# Mutating a nanobody against a Treponema pedis toxin

The target is a RelE/StbE family addiction module toxin from Treponema pedis.

Target sequence: MTVVLTNAAKKNLKALDKTAAKEIIKYLREIERLENPKIKGKSLKGNLSGLWRYRVMNYRILCRILEDKMIIYVIKIGHRKDVYSRIPVQV

Starting nanobody, numbered sequentially along the chain: EVQLVESGGGLVRAGGSLRLSCAASLRTDDNFMFDMGWFRQDPGKEREFVAAIDWNNGRTSYPDSVKGRFTISKDNARNAVYLQMNNLKPEDTAVYYCAVEVIDFRLLGWQYYWGQGTQVTVSS

Backbone model:
Amino acid sequence: MTVVLTNAAKKNLKALDKTAAKEIIKYLREIERLENPKIKGKSLKGNLSGLWRYRVMNYRILCRILEDKMIIYVIKIGHRKDVYSRIPVQV
Amino acid sequence: EVQLVESGGGLVRAGGSLRLSCAASLRTDDNFMFDMGWFRQDPGKEREFVAAIDWNNGRTSYPDSVKGRFTISKDNARNAVYLQMNNLKPEDTAVYYCAVEVIDFRLLGWQYYWGQGTQVTVSS
Repeated sequence: MTVVLTNAAKKNLKALDKTAAKEIIKYLREIERLENPKIKGKSLKGNLSGLWRYRVMNYRILCRILEDKMIIYVIKIGHRKDVYSRIPVQV
Repeated sequence: EVQLVESGGGLVRAGGSLRLSCAASLRTDDNFMFDMGWFRQDPGKEREFVAAIDWNNGRTSYPDSVKGRFTISKDNARNAVYLQMNNLKPEDTAVYYCAVEVIDFRLLGWQYYWGQGTQVTVSS
């Protein structure tokens, strides 16, 4: 699978502390190597249905996994207290 | 590929001052600078950390050997850092290297880039 950061996710990473940003990048690299990216993380429900969530320390990574294209779009990265608000609409 | 251009080195008497400059040529949307700073090296010795600045929040770091005498600053518009060196001592004689840590969002990795160095010589 290929991990692709949206412009919003890149902006989120640029705003994080260096240590947190490095741990998140390291985690995403590990996800990229998995044959099944869904062995980690959880699906989201309700109004967030269709999104996948990973956890790194106090941070959350919100993704859309497009299995037919072999792409994991990272759409938002943020602290667990803030990440579920104001999620960017992609289409 | 990041290129670093250092300048401002030279010969100065003990107690004097110098200001080093380093500009980074980094121009892609998939790259982001984290730390930028300075190291120094005498021939035959390991490189010694001198100063660093966090590119985002501007926090600085110094070893005790230069704390209070050296000040690092940055210029976001020029992708540059400066090292103001005051009260220079003969022990500060070294080649000074600029360094930057860069994240590559496409490759999901990070790397340090180094300049070619500038000589600082402090005479008695």

All structures and effects on binding described here come from computation, not from experiment.

## D30->R

D30->R, in CDR1, is predicted to leave binding about the same. The aspartate forms a salt bridge with target K10, whereas arginine finds no stable partner. A new backbone hydrogen bond between binder D29 and K10 may compensate. The starting design remains the running best.

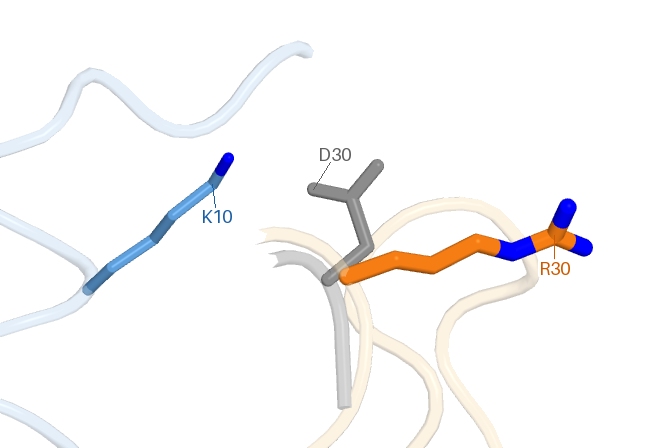
D30->R near target K10, with the old side chain in gray, the new one in orange and target residues in blue. The close-ups each come from a single predicted structure, whose polar contacts are dashed; a bond that most other predictions lack is treated as absent in the text.

## E101->Q

The CDR3 mutation E101->Q is expected to reduce affinity. Glutamate forms salt bridges with the target's helical lysines K18 and K22, while glutamine only grazes K22. Because the two side chains are similar in size, the missing charge is the likely cause. E101 stays.

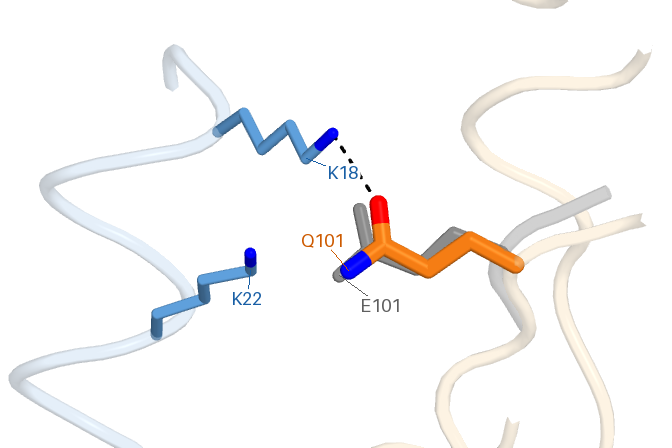
E101->Q with target K18 and K22.

## F32->I, F105->A and W110->T

This variant scores far below the running best and is dropped. In the starting design, F32 of CDR1 rests against target K14. In CDR3, F105 covers target L5, K10, L13 and K14, and W110 lies against K22 and I25. With all three rings gone, the complex cannot be modelled reliably. Lost nonpolar surface is a plausible cause, though no single mutation can be blamed.

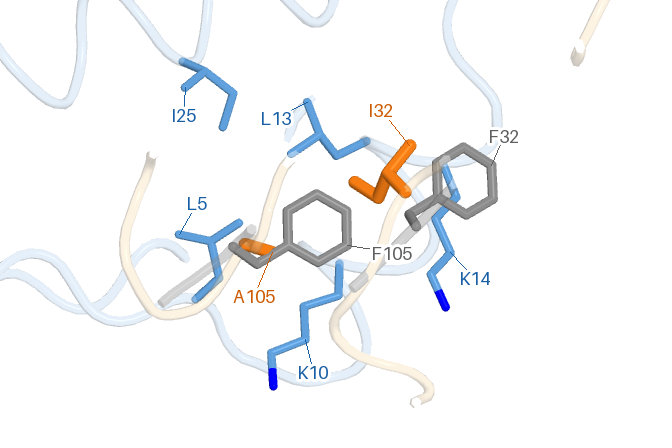
F105->A and F32->I with target L5, K10, L13, K14 and I25.

## F32->Q, F34->I and F105->I

Together, these mutations are predicted to weaken binding greatly, and they are discarded. Besides the rings at 32 and 105, they remove CDR1's F34, which sits against target K18 and A21. The variant has no dependable placement on the target, and the individual effects cannot be separated.

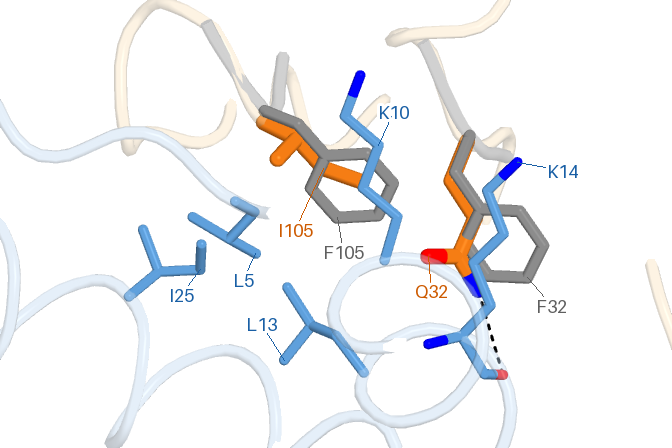
F105->I and F32->Q with target L5, K10, L13, K14 and I25.

## E101->P

E101->P is expected to reduce affinity sharply, so glutamate is retained. Like glutamine, proline cannot form salt bridges with target K18 and K22. It also restricts the backbone and may distort CDR3, although the modelled complex is too uncertain to show this.

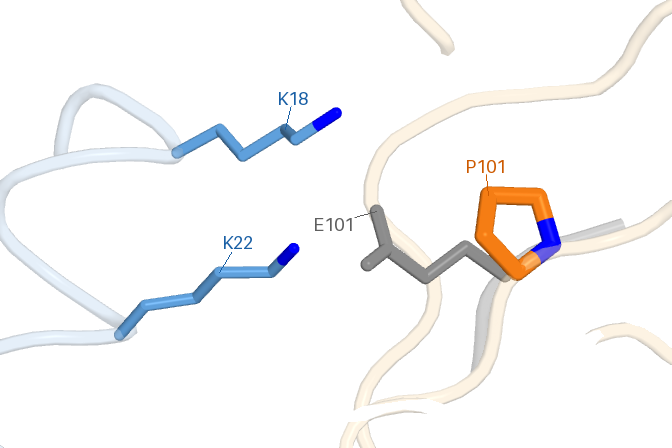
E101->P, laid onto the earlier design's pose, with target K18 and K22.

## F105->R

On its own, F105->R scores far below the running best and is rejected. Phenylalanine fits among target L5, L13 and the hydrocarbon stems of K10 and K14. Arginine would bring positive charge to a greasy patch bordered by lysines, which may explain why no credible binding arrangement emerges.

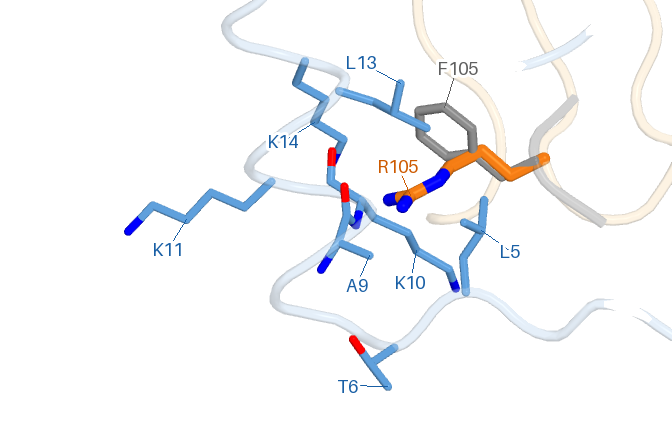
F105->R, laid onto the earlier design's pose, with target L5, T6, A9, K10, K11, L13 and K14.

## I103->L

Predicted binding is essentially unchanged by I103->L in CDR3. Isoleucine only brushes target K22 and I25, whereas leucine settles against I25. Binder W110 loses I25 but gains A21, and binder L108 gains L5. The packing seems to be redistributed without net benefit, and the mutation is not kept.

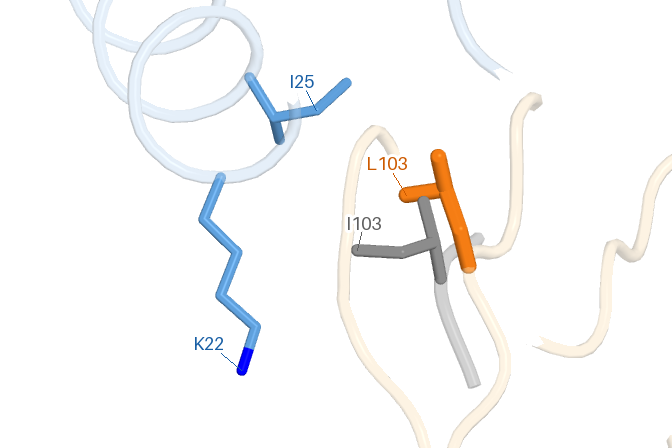
I103->L with target K22 and I25.

## D30->Y, F32->D and W110->E

This combination is predicted to weaken binding severely and is set aside. It removes the salt bridge to target K10 and puts acids in place of the rings that lie against K14, K22 and I25. No reliable complex results. Acids might seem suited to a lysine-rich surface, but they probably cannot replace broad nonpolar contact.

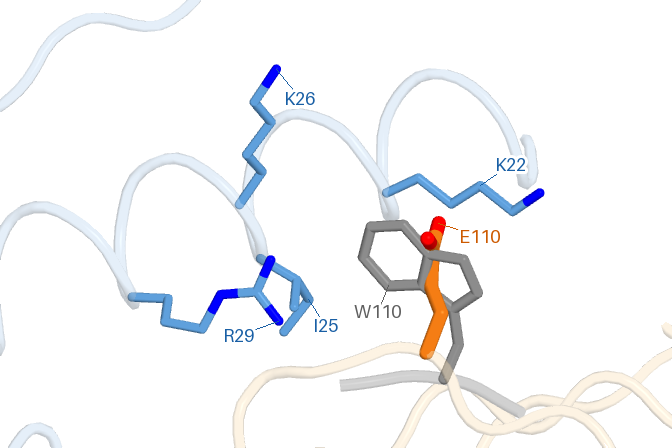
W110->E with target K22, I25, K26 and R29.

## G109->T

G109->T, in CDR3, is predicted to strengthen binding, and this variant becomes the running best. Glycine and threonine both make only glancing contact with target I25 and R29, so the contacts at this position do not explain the gain. Threonine allows fewer backbone conformations and may steady the loop between binder L108 and W110.

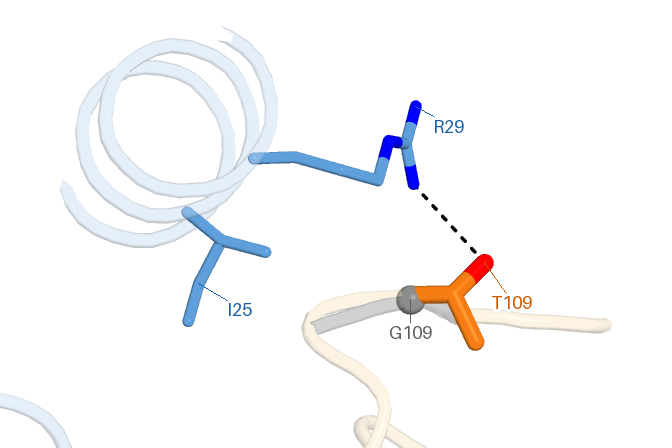
G109->T with target I25 and R29.

## F34->D, N56->F and L108->W

These three mutations score far below the running best and are not adopted. Beforehand, F34 contacts target K18, A21 and K22, and N56 of CDR2 hydrogen-bonds to the K14 backbone. L108 of CDR3 nestles among target V3, I25, L28, R29 and E32, with a backbone hydrogen bond to R29. The variant cannot be placed with confidence. Lost packing, a lost hydrogen bond or crowding by tryptophan could each contribute.

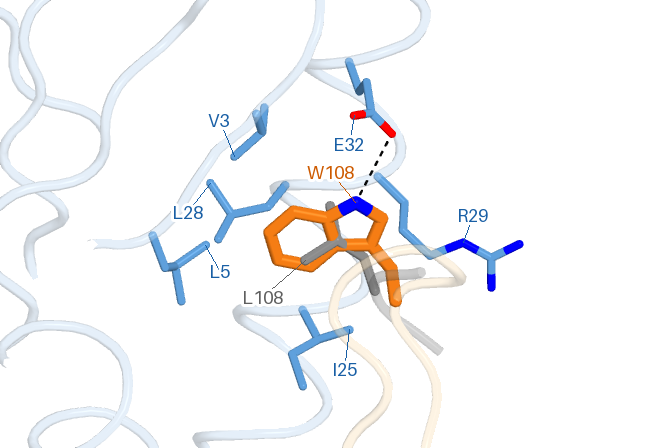
L108->W with target V3, L5, I25, L28, R29 and E32.

## W110->Y

W110->Y is expected to reduce affinity. Tryptophan spans target K22 and I25, but tyrosine retains only K22. The smaller, more polar ring apparently covers this stretch of helix less well, so W110 stays.

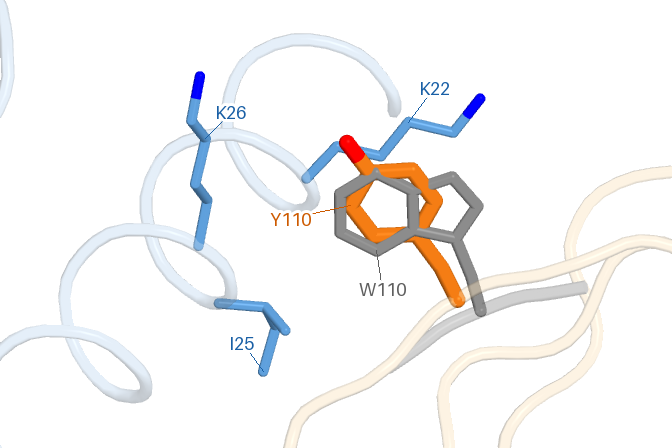
W110->Y with target K22, I25 and K26.

## F34->I

Made alone, F34->I scores above the running best and is carried forward with T109. Isoleucine keeps the contact with target K22 but gives up K18 and A21. Meanwhile, D54 of CDR2 gains a salt bridge with K18, and binder F105 reaches target I25, so the benefit may be indirect. This mutation was also part of a low-scoring triple variant, which shows how little a combination reveals about each member.

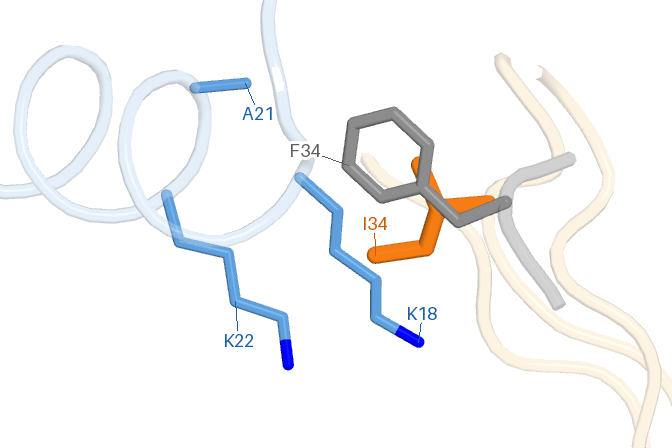
F34->I with target K18, A21 and K22.

## F32->W, I34->F and D54->R

This set is expected to enhance affinity and gives the new running best, with phenylalanine back at 34. W32 keeps the contact with target K14, and F34 trades K22 for K18 and A21. R54 replaces the salt bridge to K18 with a nearby like charge, which is ordinarily unfavorable.

Elsewhere, binder E101 gains packing and a salt bridge with K18, and binder N56 leans against K14. Binder I103 and F105 lose target I25, and W110 loses K26. The gains may outweigh these losses, but no one mutation can be credited.

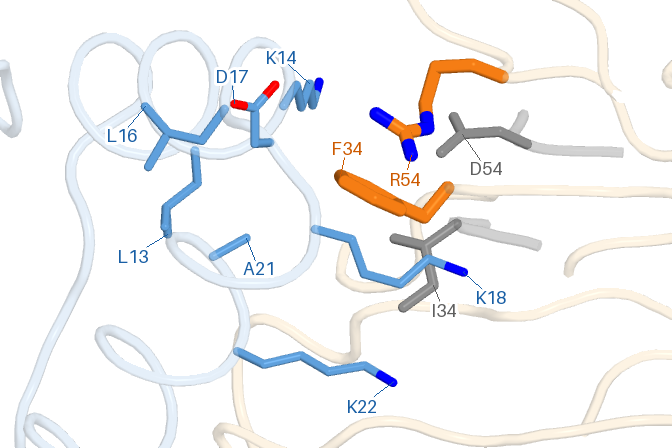
I34->F and D54->R with target L13, K14, L16, D17, K18, A21 and K22.

## Y112->M

Y112->M, in CDR3, scores about level with the running best and is not retained. Tyrosine hydrogen-bonds to target K22, while methionine makes no lasting contact. New packing of binder F34, I103 and W110 against target K14, I25 and K18, respectively, may offset the loss.

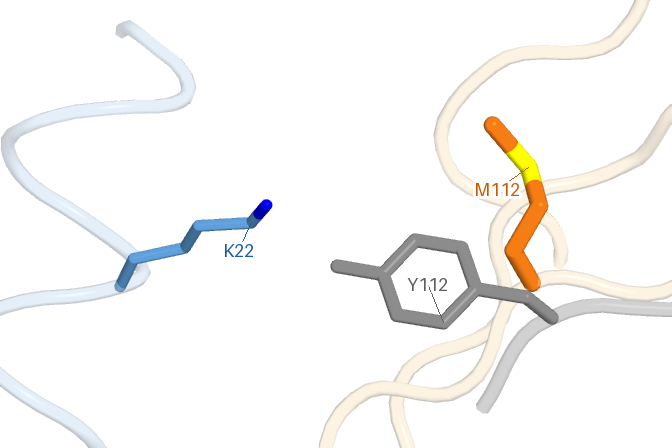
Y112->M with target K22.

## R54->V

R54->V is predicted to weaken binding, so arginine stays. Valine removes the like charge near target K18 but has no consistent contact of its own. Binder N56 switches from packing against K14 to hydrogen-bonding with its backbone, and binder I103 regains target I25. These changes do not clearly explain the decline, and relieving an apparent repulsion is evidently not enough.

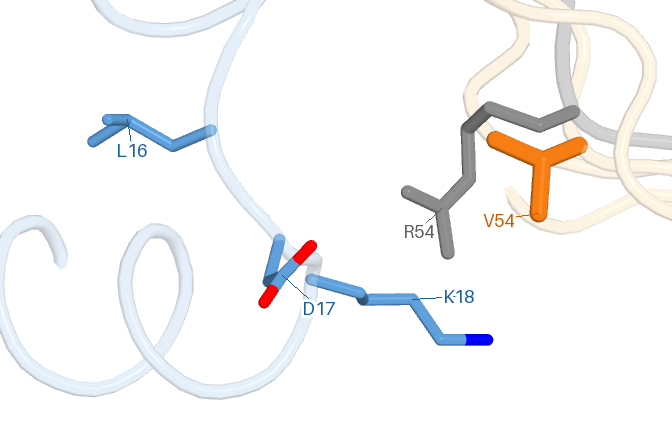
R54->V with target L16, D17 and K18.

## L107->G

Little change in affinity is expected from L107->G in CDR3. Leucine scarcely reaches target R29, and glycine makes a backbone hydrogen bond to it. The leucine side chain therefore seems to contribute little. The running best is unchanged.

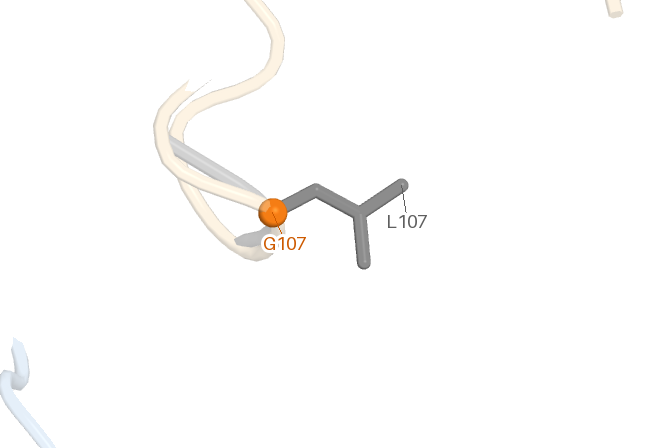
L107->G, with no target residue close enough to be drawn.

## The resulting design

The best design overall carries F32->W, D54->R and G109->T. It scores far above the starting nanobody, and its interface is modelled with confidence.

Final sequence: EVQLVESGGGLVRAGGSLRLSCAASLRTDDNWMFDMGWFRQDPGKEREFVAAIRWNNGRTSYPDSVKGRFTISKDNARNAVYLQMNNLKPEDTAVYYCAVEVIDFRLLTWQYYWGQGTQVTVSS

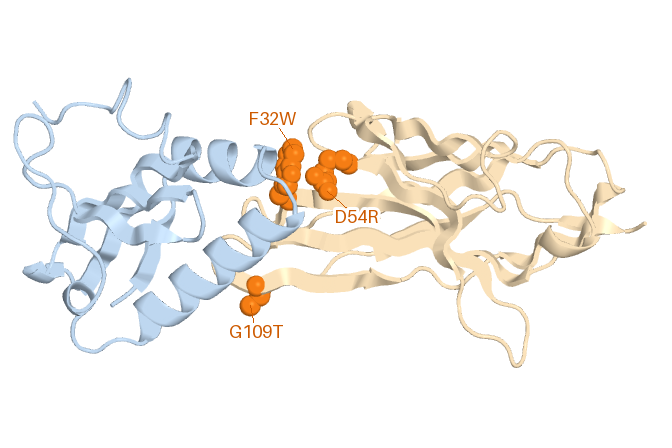
The whole final complex, with the target in pale blue, the binder in pale orange and side chains that differ from the start as orange spheres.

## What this target wants from a binder

The predictions favor hydrophobic CDR3 side chains against a largely helical, lysine-rich surface. Binder F105 covers target L5, K10, L13 and K14, while W110 covers A21, K22 and I25. L108 sits among target V3, I25, L28 and R29, although it is never varied alone. Threonine is preferred to glycine at 109.

They also favor an acid at binder position 101, paired with target K18 and K22. In CDR1, the best design has an aromatic residue at 32 against K14, a nonpolar one at 34 (isoleucine also serves), and the untested D35 paired with K18. Arginine outscores valine at 54 despite the nearby K18, so charge alone is an incomplete guide. Positions 30, 103, 107 and 112 tolerate the single substitutions tried.

The changes to avoid, according to the predictions, are removing the charge at 101 (especially with proline), placing arginine at 105, shrinking W110 and stripping several aromatic contacts at once.